The target is a bacterial HigA family addiction module antidote protein.

Target sequence: MEMYDPPSPGEFINTVYLEPAGLSYIDCAQSLGLPPSTLEQILDGSQSITPELAEKLSHGLGSSPESWLRMQEVYDAWQRRISVAGNVVK

Starting minibinder sequence: QKYKKIIKLFEKAKEQMPEEDRPKIEAMIEILKALDKLEENEEEKDSKSSKELKIIIIQAAPELYLPLYFNYKQ

Folding the sequences together gives this model.
């Protein structure tokens, strides 16, 4: 079954890691070895998780690069479904 | 600071799983609820138990979604 309303990787990072710890994205980006602007773009959804970003996320936040890439793929599939549904209905 | 958003995220994922796959995510939800309860007590907020639970959540969180992604293609 395709996932309904999955979090984006950015939404997941914010909800699971940043908000509970009260951690700024600037501090998080420094820990990940990312430019703060890059992490900001991940968090707002304007930057998709590339294999290189997945490596950095897994190294700094845990899990695996494969997990981060899969999360992005599932989110993209969801976004496509709601975009197609909106066009068809209208 | 509360873990309500994480619990809601995992409950949504659980509802989309076959019942045989739910025990791991249900266990994590119970851990999150216990952590939320500990965090309501200001003295327990930075306890050893609270920090250990946070590490468990951080390490497990993306992997709780993975069964949906990798095993769903049956």
């Amino acid at each position: 079954m395709e996932m309904y309303d999955p979090p984006s990787p950015g939404e997941f990072i914010n909800t699971v890691y940043l908000e509970p710890a009260g951690l700024s994205y600037i501090d998080c980006a420094q820990s990940l070895g990312l430019p703060p602007s890059t992490l900001e773009q991940i968090l707002d959804g304007s930057q998709s998780i590339t294999p290189e970003l997945a490596e950095k996320l897994s190294h700094g936040l845990g899990s695996s690069p494969e997990s981060w890439l899969r999360m992005q793929e599932v989110y993209d599939a969801w976004q496509r479904r709601i975009s197609v549904a909106g066009n068809v209905v209208k | 600071q509360k873990y309500k958003k994480i619990i809601k995220l995992f409950e949504k994922a659980k509802e989309q799983m076959p019942e045989e796959d739910r025990p791991k995510i249900e266990a994590m939800i119970e851990i999150l609820k216990a952590l939320d309860k500990l965090e309501e007590n200001e003295e327990e907020k930075d306890s050893k138990s609270s920090k250990e639970l946070k590490i468990i959540i951080i390490q497990a969180a993306p992997e709780l979604y993975l069964p949906l992604y990798f095993n769903y293609k049956q």

All structures and shifts in binding here are computational predictions, not laboratory measurements.

## Mutant 1: K2R

Binder K2 sits in a loop and makes no lasting contact with the target. How would predicted binding shift if the binder took on K2R?

It is expected to strengthen, and this mutant becomes the parent, the design on which further changes are made. R2 rests against target E19 and P20, perhaps because arginine's broad, charged tip reaches this partly acidic patch better than lysine's does.

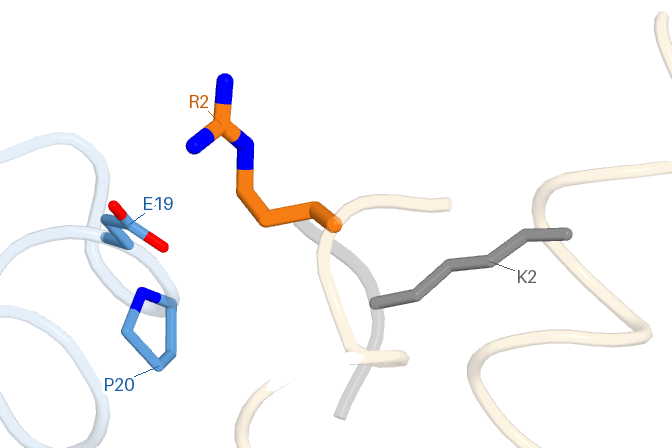
K2R beside target E19 and P20, with the old side chain gray, the new one orange and target residues blue. Each close-up shows one of several predicted models, with close polar atoms joined by dashes; the discussion ignores those that don't recur across predictions.

## Mutant 2: I6L+Y72H

Binder I6, in helix 1, touches target V16, while Y72, in helix 3, touches target M1 and M3. Is I6L+Y72H expected to improve, impair or maintain binding?

Binding is predicted to improve, and both changes are kept. L6 reaches target T15 as well as V16, whereas H72 has no regular partner. Leucine's different branching may fit the target helix better, though neither change is tested alone.

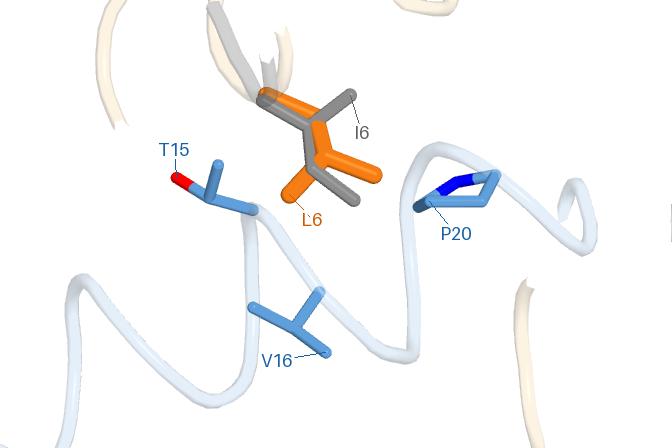
I6L with target T15, V16 and P20.

## Mutant 3: I31A+L66M+K73F

Binder L66, in helix 3, lies against target F12; I31 in helix 2 and K73 in a loop make no consistent contact. Is I31A+L66M+K73F worth making?

Probably, yes. A gain in binding is predicted, and all three join the parent. M66 keeps target F12 and adds S63, S67, W68 and M71, while binder A31 and F73 remain unengaged. Flexible methionine plausibly fills this largely hydrophobic patch better, but the other changes may contribute.

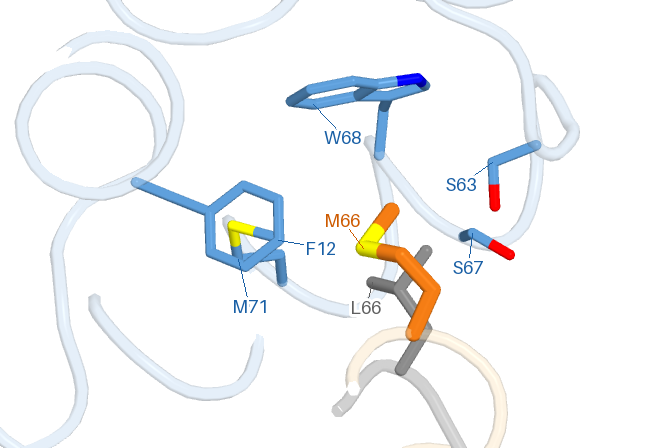
L66M among target F12, S63, S67, W68 and M71.

## Mutant 4: K5Q+Q16E+F73W

In binder helix 1, K5 forms a salt bridge with target E19, and Q16 leans on target Y4 and hydrogen-bonds to its backbone. Binder F73 has no regular partner. Is K5Q+Q16E+F73W harmful or helpful?

Very harmful, the prediction suggests, so the parent stays. No reliable bound arrangement emerges, leaving the new contacts unknown. Removing a positive charge and adding a negative one may suit this acidic surface poorly, and the bulkier tryptophan could also matter.

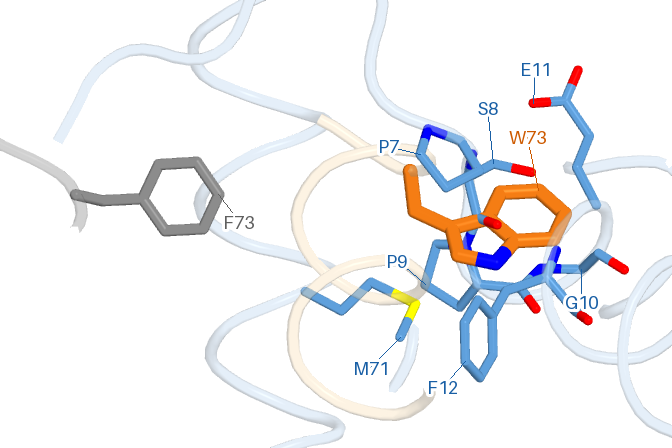
F73W, overlaid on the parent's pose, with target P7, S8, P9, G10, E11, F12 and M71.

## Mutant 5: Q16E

Binder Q16 still holds the backbone of target Y4. How does Q16E rate on its own?

It is predicted to be severely harmful, and it is dropped. E16 only grazes target M3 and Y4. Binder K12 picks up a hydrogen bond to the target Y4 backbone but loses its salt bridge to target D5. Glutamate cannot donate a hydrogen bond as glutamine does, and its charge may be unwelcome near D5. This change could alone account for the previous result.

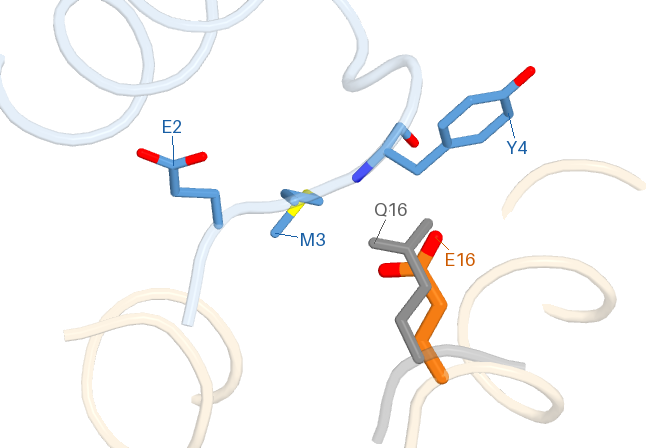
Q16E beside target E2, M3 and Y4.

## Mutant 6: Y69L+F70N

In binder helix 3, Y69 touches target M3, R70, M71 and V74, and F70 touches target E66, S67 and R70. If we introduce Y69L+F70N, should we expect the binder to improve?

Yes, improvement is expected, and both changes carry forward. L69 keeps all the tyrosine's partners except target M3, and N70 hydrogen-bonds to target S67. Binder F73 also gains contact with target E2. Leucine may suffice for the hydrophobic patch while asparagine suits its polar rim, though their effects cannot be separated.

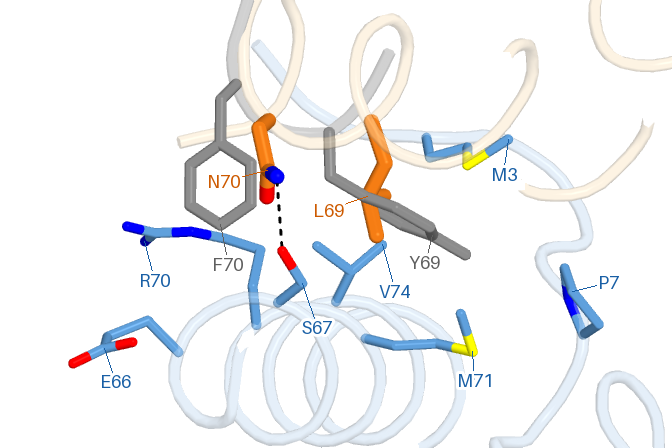
Y69L+F70N with target M3, P7, E66, S67, R70, M71 and V74.

## Mutant 7: R2I+K54R+Y65A

Binder R2 rests on target E19 and P20. In helix 3, K54 hydrogen-bonds to the backbone of target P20, and Y65 covers target P7 and F12. How would predicted binding shift with R2I+K54R+Y65A?

It is expected to weaken sharply, so the parent is retained. The binder can no longer be placed with confidence. Stripping an aromatic ring from the hydrophobic part of the interface is a plausible cause, but the other changes could also disturb the hold around target P20.

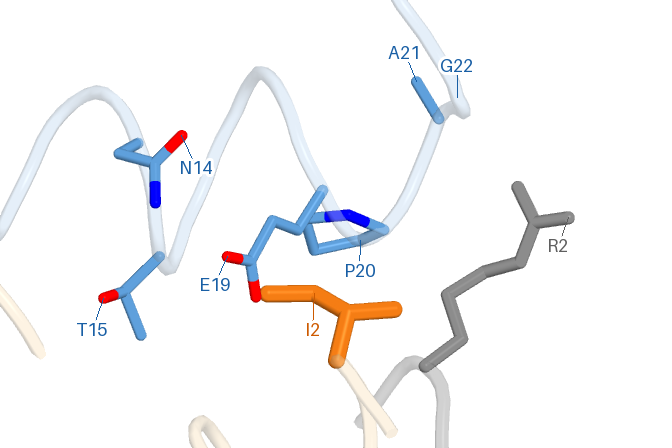
R2I, overlaid on the parent's pose, with target N14, T15, E19, P20, A21 and G22.

## Mutant 8: L6A+P62L+F73M

Binder L6 touches target T15 and V16, P62 in helix 3 meets target V16 and Y17, and F73 now lies along target M1, E2 and M3. Is L6A+P62L+F73M expected to improve, impair or maintain binding?

It is predicted to impair binding and is discarded. A6 keeps only target T15, L62 shifts to target F12 and L61, and M73 touches target M1 and R70. Binder M66 loses target F12, and N70 loses its bond to target S67. Shrinking one side chain while enlarging another may alter how the helices sit.

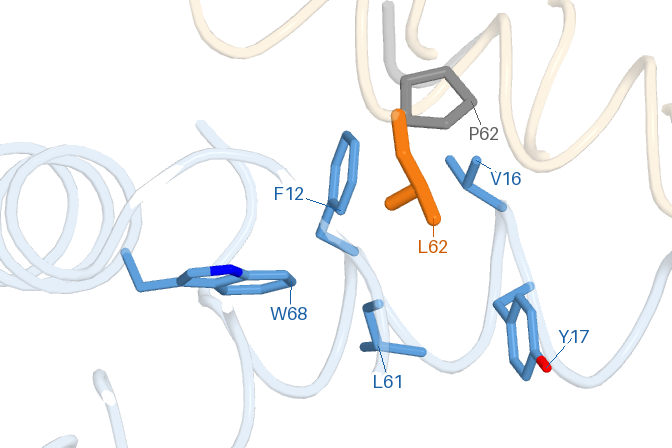
P62L among target F12, V16, Y17, L61 and W68.

## Mutant 9: R2M

Binder R2 lies against target E19 and P20. Is R2M worth making?

Not for binding, as little difference is expected, and the parent keeps arginine. M2 makes no lasting contact with the target. Despite the earlier gain from K2R, the arginine's contacts seem dispensable in this parent, perhaps because other parts of the interface now contribute more.

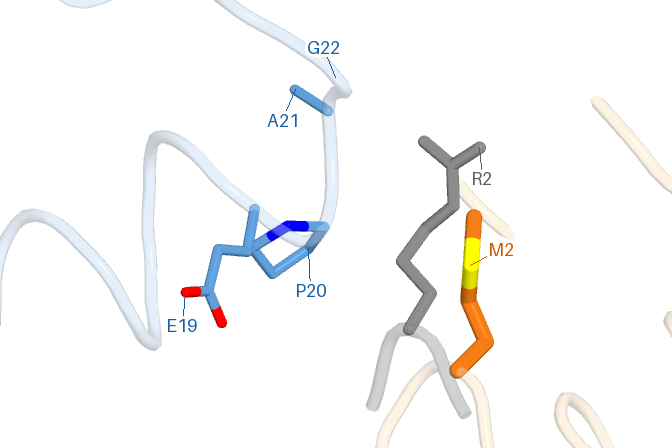
R2M near target E19, P20, A21 and G22.

## Mutant 10: M17V+A34K+E43A

Binder M17 and E43 sit in loops and A34 in helix 2, none in regular contact with the target. Is M17V+A34K+E43A harmful or helpful?

Helpful, by prediction, and this becomes the parent. The new residues also stay off the target, yet binder H72 and Q74 gain backbone-to-backbone hydrogen bonds with target M1. Contacts at the changed sites do not explain the gain. A subtle adjustment of the fold or a more positive net charge might.

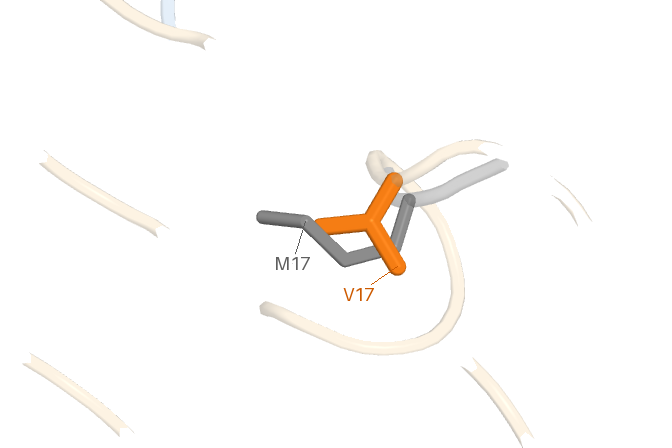
M17V, with no target residue near enough to draw.

## Mutant 11: I55A+A60Q

Binder I55 and A60 belong to helix 3, but neither consistently touches the target. How does I55A+A60Q rate for predicted binding?

Neutral, most likely, and the parent stands. Neither new residue engages the target, which probably explains the tolerance. Binder N70 loses a hydrogen bond to target R70 at no evident cost.

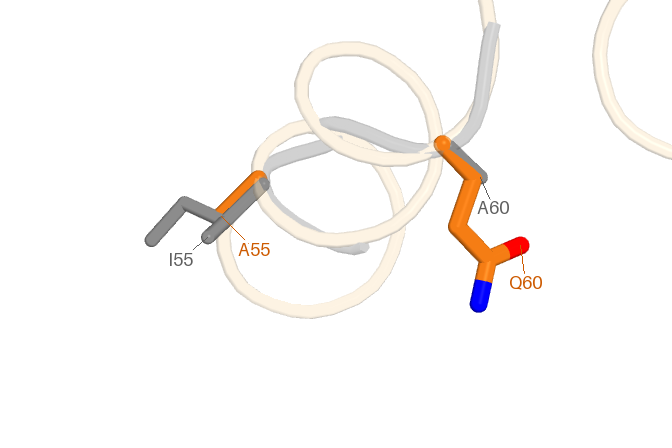
I55A+A60Q, with no target residue close enough to show.

## Mutant 12: K5R+I25V+I55A

Binder K5 touches target T15 and forms a salt bridge with target E19. Binder I25, in helix 2, and I55 have no regular partners. If we introduce K5R+I25V+I55A, should we expect improvement?

No, expect a decline; none is kept. R5 preserves the salt bridge and hydrogen-bonds to target T15, but binder Y65, L69 and N70 lose contacts with target M71, V74 and S67, respectively. Trimming two isoleucines may loosen the support for helix 3, or the larger arginine may shift the binder.

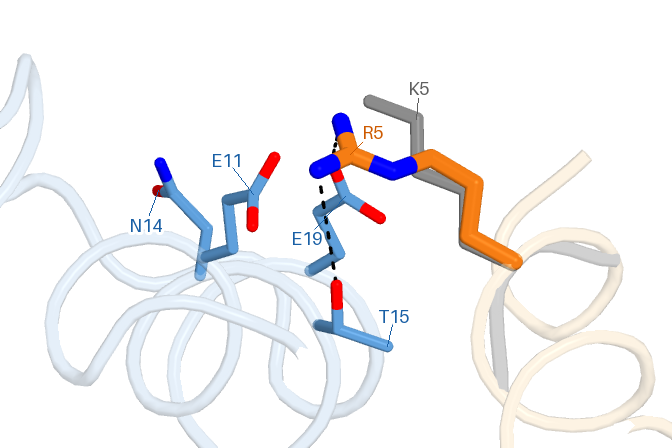
K5R with target E11, N14, T15 and E19.

## Mutant 13: K24A+K37A

Binder K24 and K37, both in helix 2, make no lasting contact with the target. How would predicted binding shift with K24A+K37A?

No real shift is expected, and the parent is unchanged. The alanines also stay off the target, although binder Y65 loses touch with target M71. That two lysines can go suggests that net positive charge alone is not decisive.

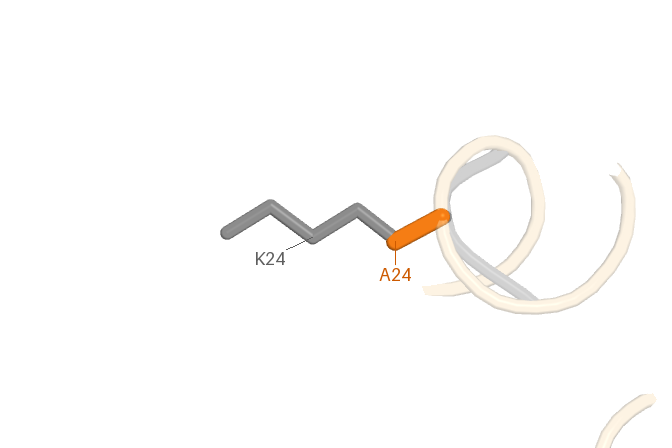
K24A, with no target residue within drawing range.

## Mutant 14: Y3S+Q16E+Q74F

Binder Y3, in helix 1, rests on target P20. Q16 bonds to the backbone of target Y4, and terminal Q74 pairs its backbone with that of target M1. Is Y3S+Q16E+Q74F expected to improve, impair or maintain binding?

It is predicted to impair binding greatly and is rejected. S3 only brushes target T15, while binder E16 and F74 have no stable partners. Binder R2, K5 and L9 also lose packing contacts, suggesting that helix 1 slips. Q16E is very damaging alone and is the leading suspect, though the others may add to the loss.

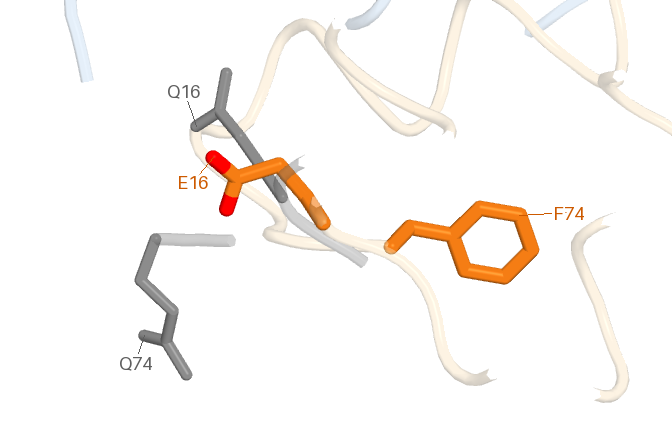
Q16E+Q74F, with the parent overlaid on the mutant's pose and no target residue near enough to draw.

## Mutant 15: K5E+L6G+L9E

Along binder helix 1, K5 pairs with target E19, L6 touches target T15 and V16, and L9 covers target P7 and F12. Is K5E+L6G+L9E worth making?

Probably not; binding is predicted to fall steeply, and the parent stays. No trustworthy model of the complex results, so any explanation rests on chemistry. Binder E5 could repel target E19, glycine removes packing and tends to destabilize helices, and binder E9 would press a charge against a hydrophobic surface.

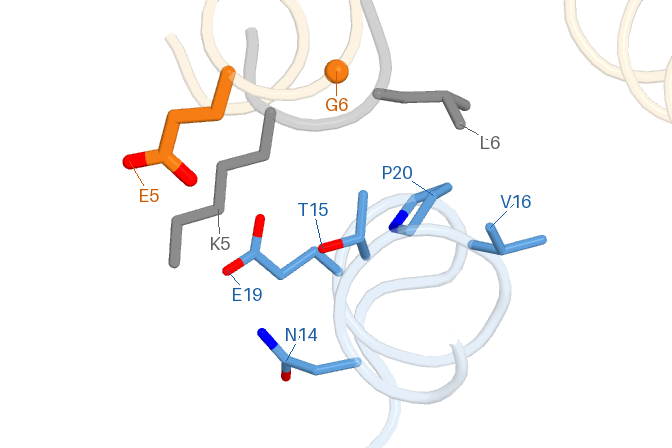
K5E+L6G, overlaid on the parent's pose, with target N14, T15, V16, E19 and P20.

## Mutant 16: Y3R

Binder Y3 lies against target P20. Is Y3R harmful or helpful?

Harmful, according to the prediction, so tyrosine remains. R3 hardly reaches target P20, binder R2 loses target E19, and binder H72 loses its backbone bond to target M1. Aromatic rings often stack well against proline, and flexible arginine probably offers a poorer surface.

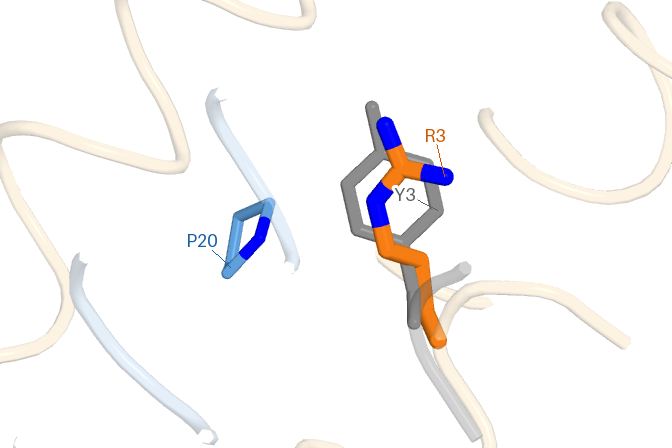
Y3R beside target P20.

## Mutant 17: P62K+Q74Y

Binder P62 sits against target V16 and Y17, and Q74 shares a backbone hydrogen bond with target M1. How does P62K+Q74Y rate for predicted binding?

Very harmful, most likely, and neither change is adopted. Both positions keep their partners, and Y74 adds target R70. However, binder L6 loses target V16, while H72 and F73 lose backbone bonds to target M1 and R70, respectively. A long, charged lysine in a snug hydrophobic site is the likelier cause, though it is not tested alone.

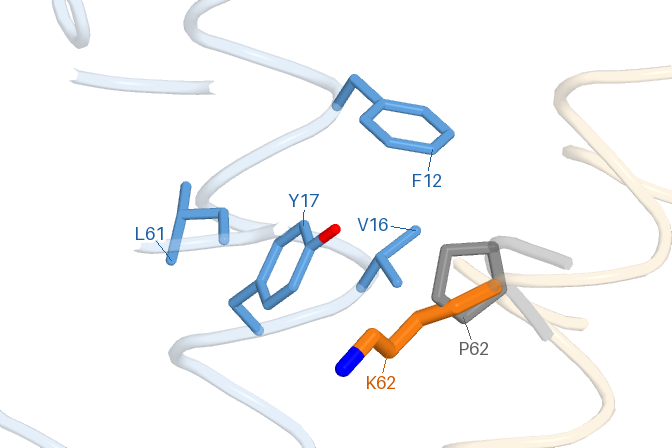
P62K among target F12, V16, Y17 and L61.

## What the target wants

The best design is mutant 10, which carries K2R+I6L+M17V+I31A+A34K+E43A+L66M+Y69L+F70N+Y72H+K73F. Its interface is modelled with confidence, and it is predicted to bind far better than the starting design.

Final sequence: QRYKKLIKLFEKAKEQVPEEDRPKIEAMIEALKKLDKLEENEAEKDSKSSKELKIIIIQAAPELYMPLLNNHFQ

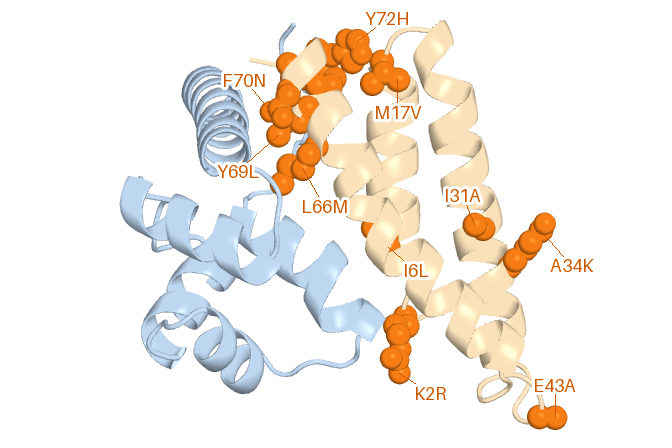
The final complex, with the target pale blue, the binder pale orange and side chains that differ from the start as orange spheres.

The predictions favor a hydrophobic face built from binder helices 1 and 3. Leucines at positions 6 and 9, a compact proline at 62 and an aromatic ring at 65 together cover target P7, F12, T15, V16 and Y17. A flexible methionine at binder position 66 and a leucine at 69 extend that cover to target W68, M71 and V74. Much of this evidence comes from combined changes, so individual preferences are tentative.

Around that face, the clearest preferences are for binder Q16, a neutral amide bonding to the backbone of target Y4, and binder Y3, a ring against target P20. The favored design also sets lysines 5 and 12 opposite target E19 and D5, K54 at the backbone of target P20, and a small polar N70 by target S67 and R70. Its tail holds target M1 through backbone bonds. Binder R2 helps early, but methionine later serves about as well.

The predictions argue against glutamate at binder position 16 and arginine at 3. With less certainty about each change, they also disfavor acidic residues at 5 and 9, very small residues at 6 and 65, and longer side chains at 62. Positions away from the target often tolerate substitution, but they can still move predicted binding in either direction.